# Designing a nanobody against DnaA

The target was the chromosomal replication initiator DnaA from Caulobacteraceae.

Target sequence: MSTQFRLPFTAAPTHAREDFAVSPSNADAVARVDGWPAWPEGRLALVGPAGCGKTHLARAWARAHDAVVVDALAPEAPDLATLRGRAVLVEDVDQRPSGAAGGGGGAALSDEALFHILNMAGVDGGTVLLTGRTAPVGWACAVPDLRSRLNALCVAAIAPPDDVVLEAVLRRAFEQRLLKPDPDLYPYLLARLPRSAAEAIAAADLLDEAADQRRRELNKALAREVLGDFEGDEEPG

Starting nanobody, numbered sequentially rather than by an antibody scheme: DVQLVESGGGLVQPGGSLRLSCAASESIASIFAMAWYRQGPGEQRELVAVITNGGRADYADSVKGRFTISRDNAKNMVYLLMSNLRPEDTAVYYCNRGRNGPWGQGTQVTVSS

Predicted complex (target, then binder):
Amino acid sequence: MSTQFRLPFTAAPTHAREDFAVSPSNADAVARVDGWPAWPEGRLALVGPAGCGKTHLARAWARAHDAVVVDALAPEAPDLATLRGRAVLVEDVDQRPSGAAGGGGGAALSDEALFHILNMAGVDGGTVLLTGRTAPVGWACAVPDLRSRLNALCVAAIAPPDDVVLEAVLRRAFEQRLLKPDPDLYPYLLARLPRSAAEAIAAADLLDEAADQRRRELNKALAREVLGDFEGDEEPG
Amino acid sequence: DVQLVESGGGLVQPGGSLRLSCAASESIASIFAMAWYRQGPGEQRELVAVITNGGRADYADSVKGRFTISRDNAKNMVYLLMSNLRPEDTAVYYCNRGRNGPWGQGTQVTVSS
């Protein structure tokens, strides 16, 4: 047997804008993001549950506009002068630990730093895009001036992926592997998979592996064997 | 990405049993399916068992009836209970959610008298 240990050639997504599927679940949010640079006050919050595609859309926007990416989970804030006139992305703002007893939060971007970054929006045409899982009114913060800024943000919300988005994700995943599954596989998977792009990709991987190992066609019958029936587990015995 | 750490391997006699564990760095409750793979000496990695978040399990023919996959979403753990072990079960065992994810170091299982 070969000593070959191989990672798949498609290990990391590129977040290309053309790979982002637009559907009713995200169309309003896409339109609001694409309204750049004319966002109200130069600010926009892009929100949605894990797996909804907000990271893909935000990073595609950042690449297209050469945005400065600020790491919300690192304590170091950029020099505000470097943000003048720039597009700025701050991801996962709601994942910062709230200011706590103990005082010296060196683990994440401070409320004060975030407040100052938001204030750079509108300076020489600068803009700031923030992302999170929930609406900014629910994001923890201890600084009243930041609370006021967060509560005033225009919000672009992405719903969980609908069937249009998930089918596009599945088709892309199989296409990148040069696979052409039986068409009846897609409605089976869409009815059963969670509303998450990452989970759809992982399921595609498992089915591809099972099909290859068993020398089987990639179809609904195989998916039923590996992942179970659409209406739940096997009938009670 | 979820980081997965395998453990519980060791040297065991034919007919023996082992329980492998896979600790996840993040919650697995929302992960639809988890799997165990193995790679024997000079062999390609093969899929051994799959378990969905609904509890549906599926197995390779070579281990069916001898191995049991389970998951504990509250503890972020996936398990593989291996019974009636045979020399051909000797391999490095890996936990993953799909072949495109990063692979851990695995855990060595050696079945020898």

All structures and binding outcomes here were computed rather than measured.

## Round 1: Ser30 and Tyr59

Arginine in place of the binder's Ser30, with phenylalanine in place of Tyr59, compromised predicted affinity. In the parent, the best design so far, Ser30 only grazed target Glu199, and Tyr59 target Arg214. The variant could not be placed reliably, leaving the loss unexplained.

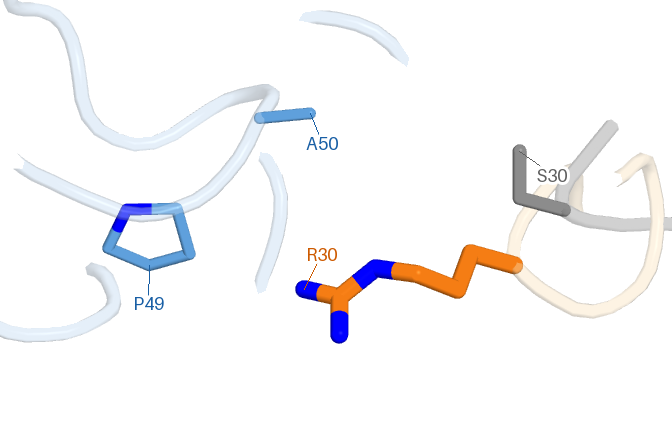
Arginine in place of Ser30, with the old side chain gray, the new one orange and target Pro49 and Ala50 blue. These views use one predicted model apiece and draw its polar contacts as dashes; only those that persist from model to model count as bonds in the text.

## Round 2: Ser30 and Tyr59 again

For arginine in place of both Ser30 and Tyr59, the takeaway was that predicted binding deteriorated sharply. No dependable pose emerged. Only binder position 59 differed from the previous variant, so repulsion from target Arg214 may have deepened the loss.

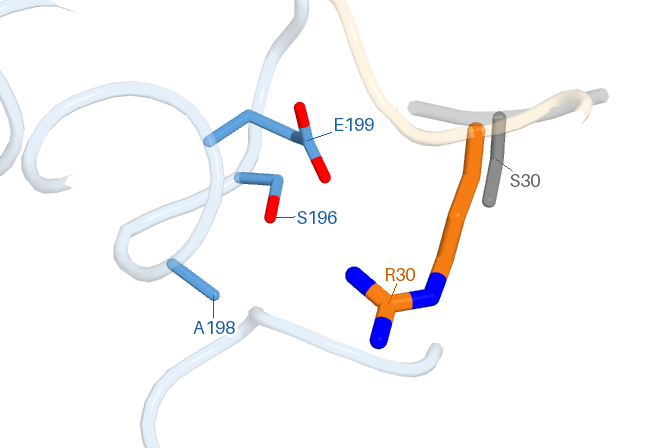
Arginine in place of Ser30, overlaid on the parent's pose with target Ser196, Ala198 and Glu199.

## Round 3: Gly98 and Asn100

With asparagine in place of Gly98 and tyrosine in place of Asn100, predicted recognition was far poorer. In the parent's CDR3 loop, Gly98 brushed target Ala202, Asp205 and Leu206, while Asn100 hydrogen-bonded to that aspartate. Larger residues may have crowded this helix, but the variant's pose was uncertain.

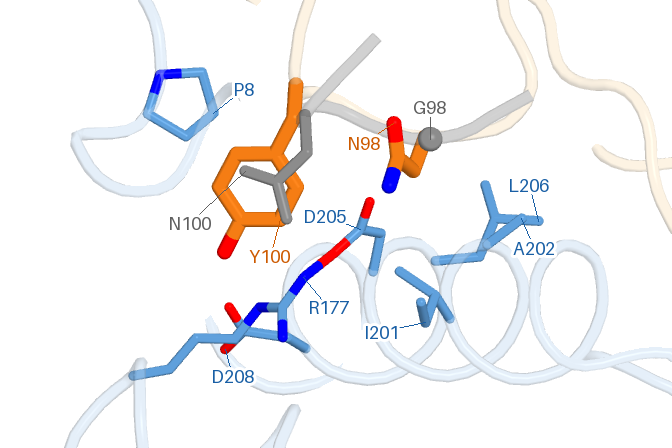
Asparagine in place of Gly98 and tyrosine in place of Asn100, overlaid on the parent's pose with target Ala202, Asp205 and Leu206.

## Round 4: Thr52 and Arg97

Isoleucine in place of Thr52, with asparagine in place of Arg97, severely compromised predicted affinity. Thr52 had rested against target Leu227, and Arg97 had formed a salt bridge with target Glu199. Neutral asparagine could not preserve that charge pair, but no trustworthy pose emerged, and either substitution could have been responsible.

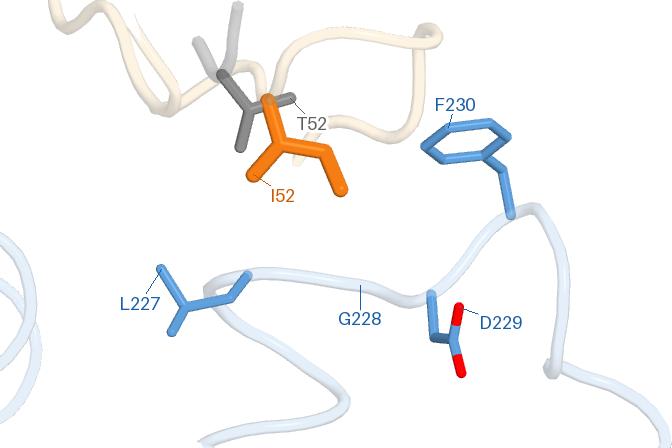
Isoleucine in place of Thr52, with target Leu227 through Phe230.

## Round 5: Gly54 and Gly98

With aspartate in place of Gly54 and serine in place of Gly98, predicted binding improved. Gly54 had lacked a steady partner, whereas Asp54 lay against target Phe230. Ser98 turned glycine's light touch into packing against target Ala202 and Asp205, hydrogen-bonding to the latter, as suited a small polar residue.

Binder Arg56 also moved its hydrogen bond from the target backbone at Glu225 to Asp229, and gained packing against target Asp229 and Phe230. Neither substitution could be credited alone, and both were carried forward.

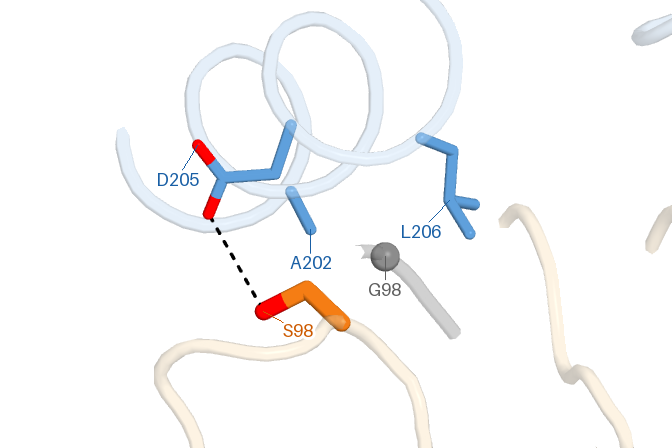
Serine in place of Gly98, with target Ala202, Asp205 and Leu206.

## Round 6: Ala35

In the variant with phenylalanine in place of Ala35, modelled recognition was far poorer. Alanine had just reached target Leu206. There may have been no room for a ring, although no reliable pose was available to confirm this.

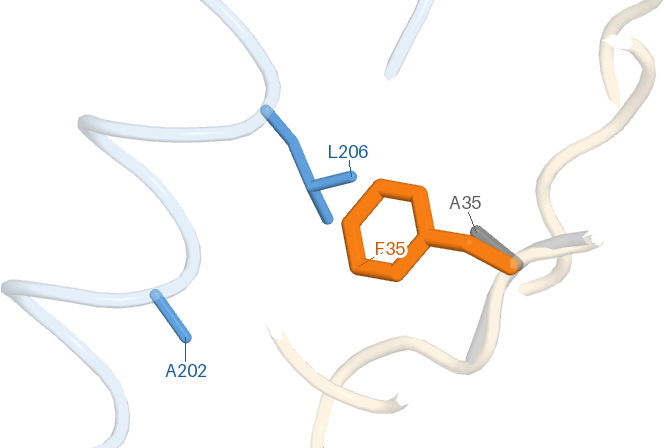
Phenylalanine in place of Ala35, overlaid on the parent's pose with target Ala202 and Leu206.

## Round 7: Ile31

Lysine in place of Ile31 greatly compromised predicted affinity. Isoleucine had skimmed target Glu199, yet offering an opposite charge produced no convincing pose. The contacts did not explain this; perhaps isoleucine helped shape the binder's CDR1 loop.

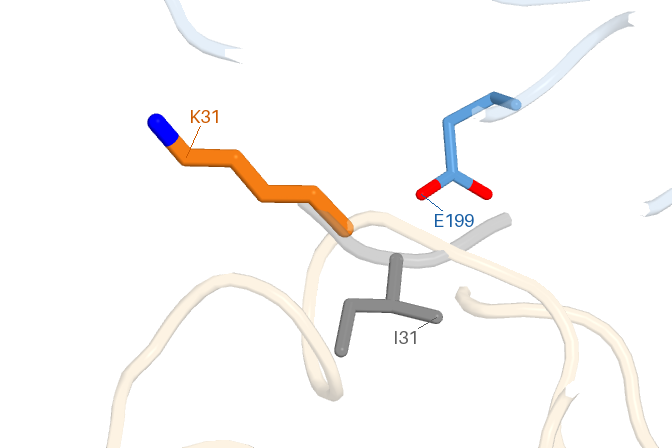
Lysine in place of Ile31, overlaid on the parent's pose with target Glu199.

## Round 8: Asp54

The takeaway for leucine in place of Asp54 was that computed binding deteriorated sharply. Leucine met target Phe230 just as aspartate had, so the local contact did not explain the loss. Elsewhere, binder Tyr37 lost its hydrogen bond and packing with target Glu209, which binder Leu47 now touched, and binder Arg56 lost its packing against target Asp229.

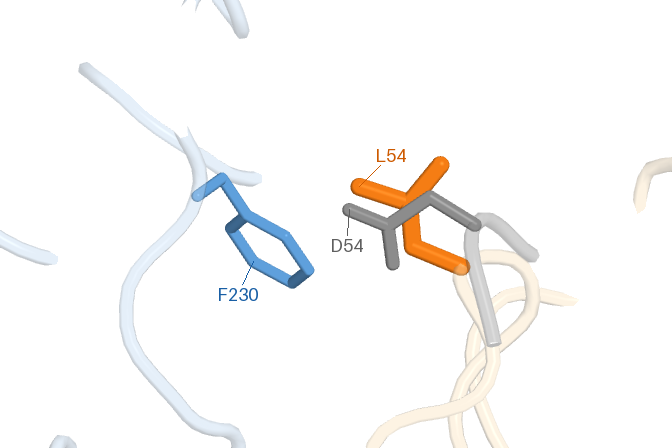
Leucine in place of Asp54, with target Phe230.

## Round 9: Arg56

With asparagine in place of Arg56, predicted recognition was better. Arginine had stretched along target Gly228, Asp229 and Phe230, hydrogen-bonding to the aspartate's backbone. Asparagine instead bonded to the backbone of target Val226 and nestled against target Leu227 and Gly228.

Target Arg192 also gained a hydrogen bond from binder Thr52 and a salt bridge with binder Asp54. Removing a long, positive side chain plausibly let that arginine approach the CDR2 loop. This variant became the parent.

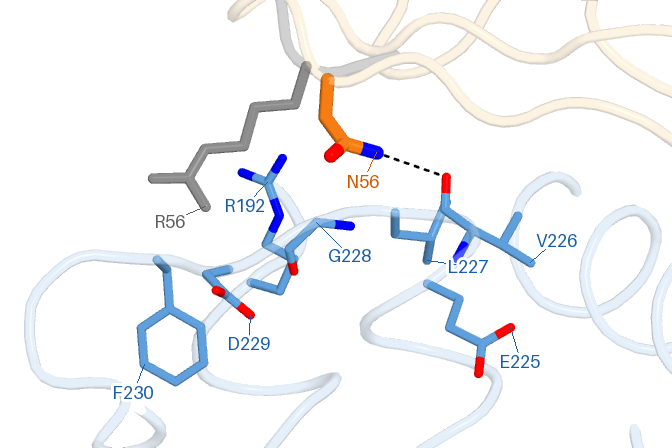
Asparagine in place of Arg56, with target Arg192 and Glu225 through Phe230.

## Round 10: Arg99 and Asn100

Asparagine in place of Arg99, with arginine in place of Asn100, severely compromised modelled affinity. The pose shifted, and position 99 traded salt bridges with target Asp208 and Glu209 for a hydrogen bond to the glutamate. Position 100 went from a hydrogen bond to a salt bridge with target Asp205 and touched target Ile201, but inherited the like-charge approach to target Arg177. The positive charge seemed better placed at 99.

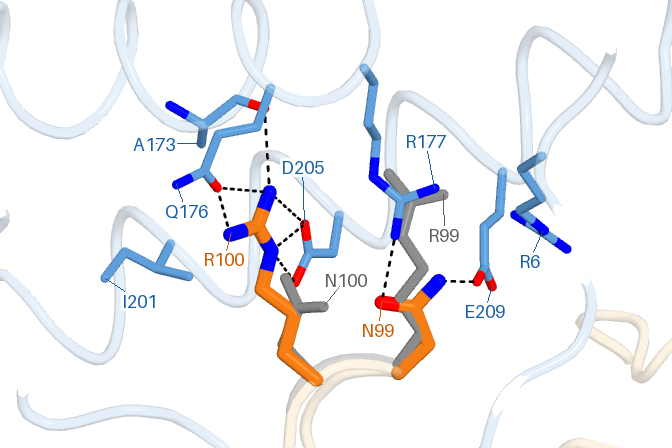
Asparagine in place of Arg99 and arginine in place of Asn100, with the parent overlaid on the new pose near target Arg177, Asp205 and Glu209.

## Round 11: Phe32 and Asp54

With aspartate in place of Phe32 and glutamine in place of Asp54, predicted binding deteriorated greatly. Phe32 had sat among target Arg192, Leu193, Pro194, Glu199 and Leu227, with Asp54 paired to that arginine. The binder now docked differently: Asp32 formed a salt bridge with target Arg172, and Gln54 hydrogen-bonded to target Asp19. Putting a charge on a largely hydrophobic patch while removing a charge pair probably disfavored the original site.

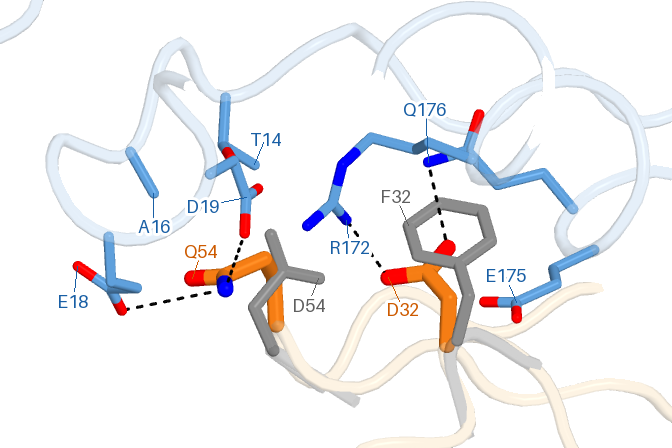
Aspartate in place of Phe32 and glutamine in place of Asp54, with the parent overlaid on the new pose near target Asp19, Arg172, Glu175 and Gln176.

## Round 12: Asp58 and Arg97

With tryptophan in place of Asp58 and histidine in place of Arg97, predicted recognition was essentially intact. Position 58 lost its salt bridge with target Arg214, but the ring covered that residue and target Ala210, Glu225 and Val226. His97 lost the salt bridge to target Glu199 and only brushed target Ala202.

Binder Asn56 and the Tyr59 backbone gained hydrogen bonds, while binder Thr52 and Asn100 lost theirs. Gains and losses may have cancelled, and the parent was retained.

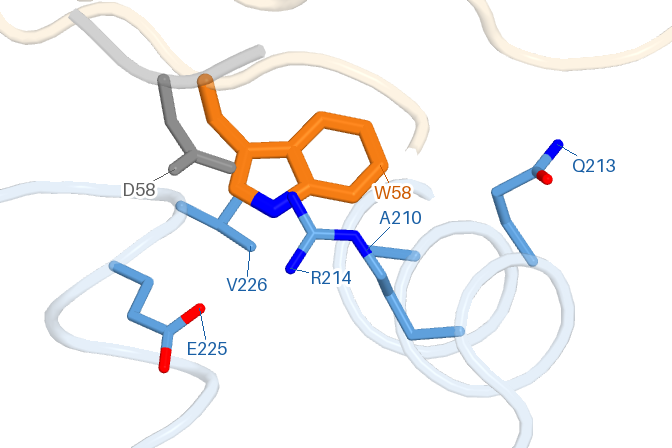
Tryptophan in place of Asp58, with target Ala210, Arg214, Glu225 and Val226.

## Round 13: Asp58

Glutamate in place of Asp58 severely compromised predicted affinity. Despite keeping the charge, it lost the salt bridge to target Arg214 and lay against target Glu225, Val226 and Gly228. Binder Leu47 lost its packing with target Ala210, as did binder Val50 with target Leu206 and Val226. Since the larger tryptophan had been tolerated in a paired substitution, these lost contacts probably mattered more than size alone.

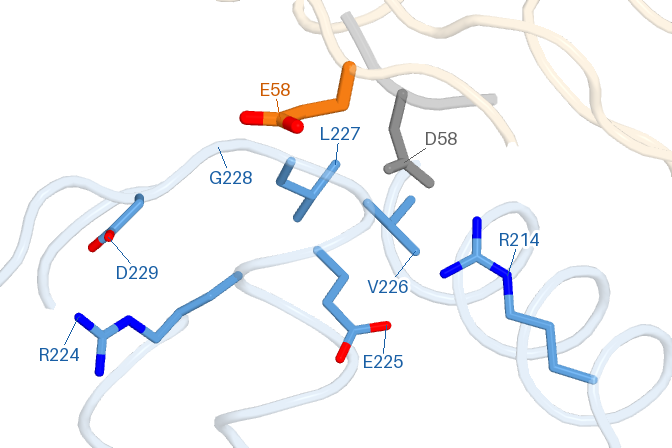
Glutamate in place of Asp58, with target Arg214, Glu225, Val226 and Gly228.

## Round 14: Phe32

For tyrosine in place of Phe32, the takeaway was that predicted binding deteriorated. The ring stayed against target Leu193, Pro194 and Leu227, but a hydrogen bond replaced its packing with target Arg192. Binder Thr52 lost its own bond to that arginine, suggesting competition from the new hydroxyl, and binder Val50 no longer pressed against target Leu206.

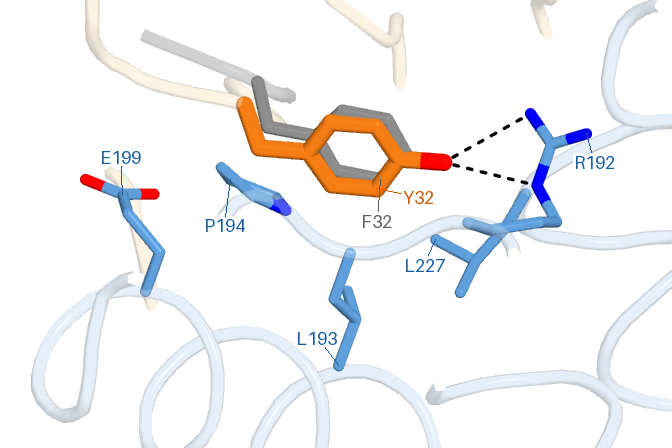
Tyrosine in place of Phe32, with target Arg192, Leu193, Pro194 and Leu227.

## Round 15: Asn56 and Arg99

With serine in place of Asn56 and tyrosine in place of Arg99, computed recognition was far poorer. Serine may have been too short to reach the backbone of target Val226, and tyrosine lacked the charge to pair with target Asp208 and Glu209. Without a credible pose, both explanations remained tentative.

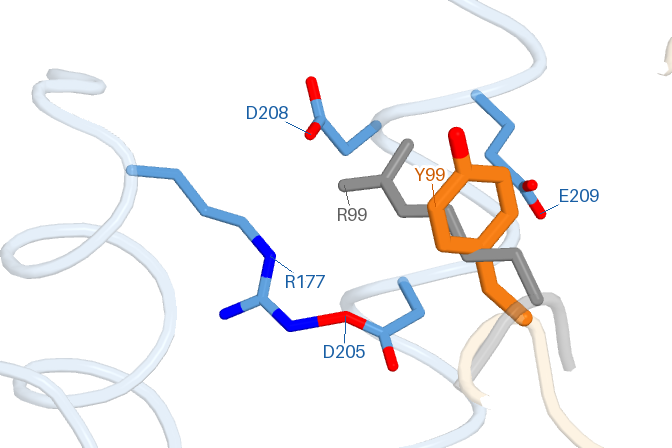
Tyrosine in place of Arg99, overlaid on the parent's pose with target Arg177, Asp208 and Glu209.

## Round 16: Ile31 and Val50

Arginine in place of Ile31, with methionine in place of Val50, greatly compromised predicted affinity. Ile31 had scarcely reached target Glu199, while Val50 had fitted against target Leu206 and Val226. The new pose was uncertain. Methionine may have crowded that patch, but round 7 suggested that a positive residue at 31 could suffice for the loss.

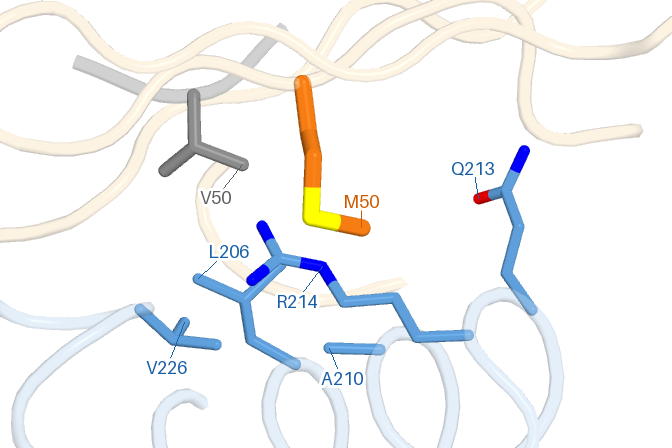
Methionine in place of Val50, with target Leu206, Ala210 and Val226.

## Round 17: Phe32 and Arg99

With methionine in place of Phe32 and glutamine in place of Arg99, modelled binding deteriorated. Methionine preserved most of the ring's contacts, while glutamine hydrogen-bonded to target Glu209 without replacing arginine's salt bridges. Binder Val50 also lost its packing with target Leu206. The missing charge was a plausible cause, though neither substitution was tested alone.

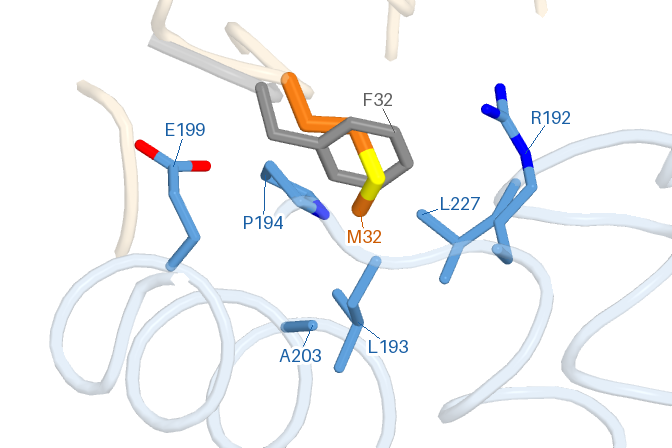
Methionine in place of Phe32, with target Arg192, Leu193, Pro194 and Leu227.

## What the predictions favored

The best design came from round 9, carrying aspartate in place of Gly54, asparagine in place of Arg56 and serine in place of Gly98. It was predicted to bind far better than the start, with moderate confidence in its interface.

Final sequence: DVQLVESGGGLVQPGGSLRLSCAASESIASIFAMAWYRQGPGEQRELVAVITNDGNADYADSVKGRFTISRDNAKNMVYLLMSNLRPEDTAVYYCNRSRNGPWGQGTQVTVSS

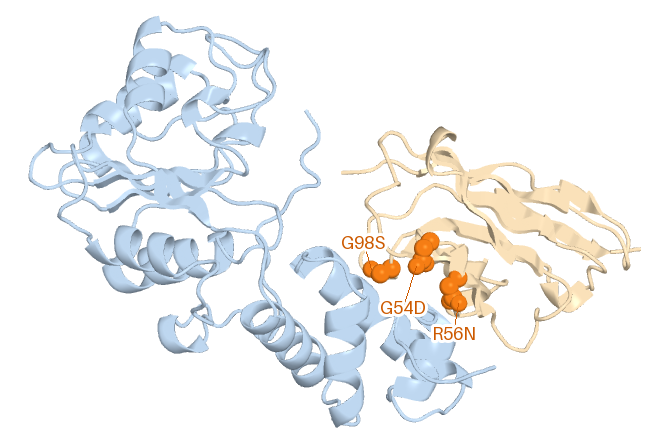
The final complex, with the target pale blue, the binder pale orange and side chains that differ from the start as orange spheres.

The predictions favored a hydrophobic core to the interface: binder Phe32 against target Leu193, Pro194 and Leu227, a compact Val50 against target Leu206 and Val226, and Leu47 against target Ala210. In CDR2 they favored short polar or acidic residues, with Thr52 and Asp54 engaging target Arg192, Asn56 bonding to the target backbone, and Asp58 pairing with target Arg214.

Along the target's acidic helix, the preferred binder offered a small Ser98 and a polar Asn100 to target Asp205, a positive Arg99 to target Asp208 and Glu209, and Tyr37 to the same glutamate. Binder Arg97 paired with target Glu199, although histidine there was tolerated alongside tryptophan at 58.

The predictions argued against a positive charge at binder position 31, an added hydroxyl at 32, a bulky ring at 35, leucine at 54 and glutamate at 58. Paired substitutions also cautioned, less conclusively, against removing Arg99, enlarging Asn100 or changing Ser30 and Tyr59 together.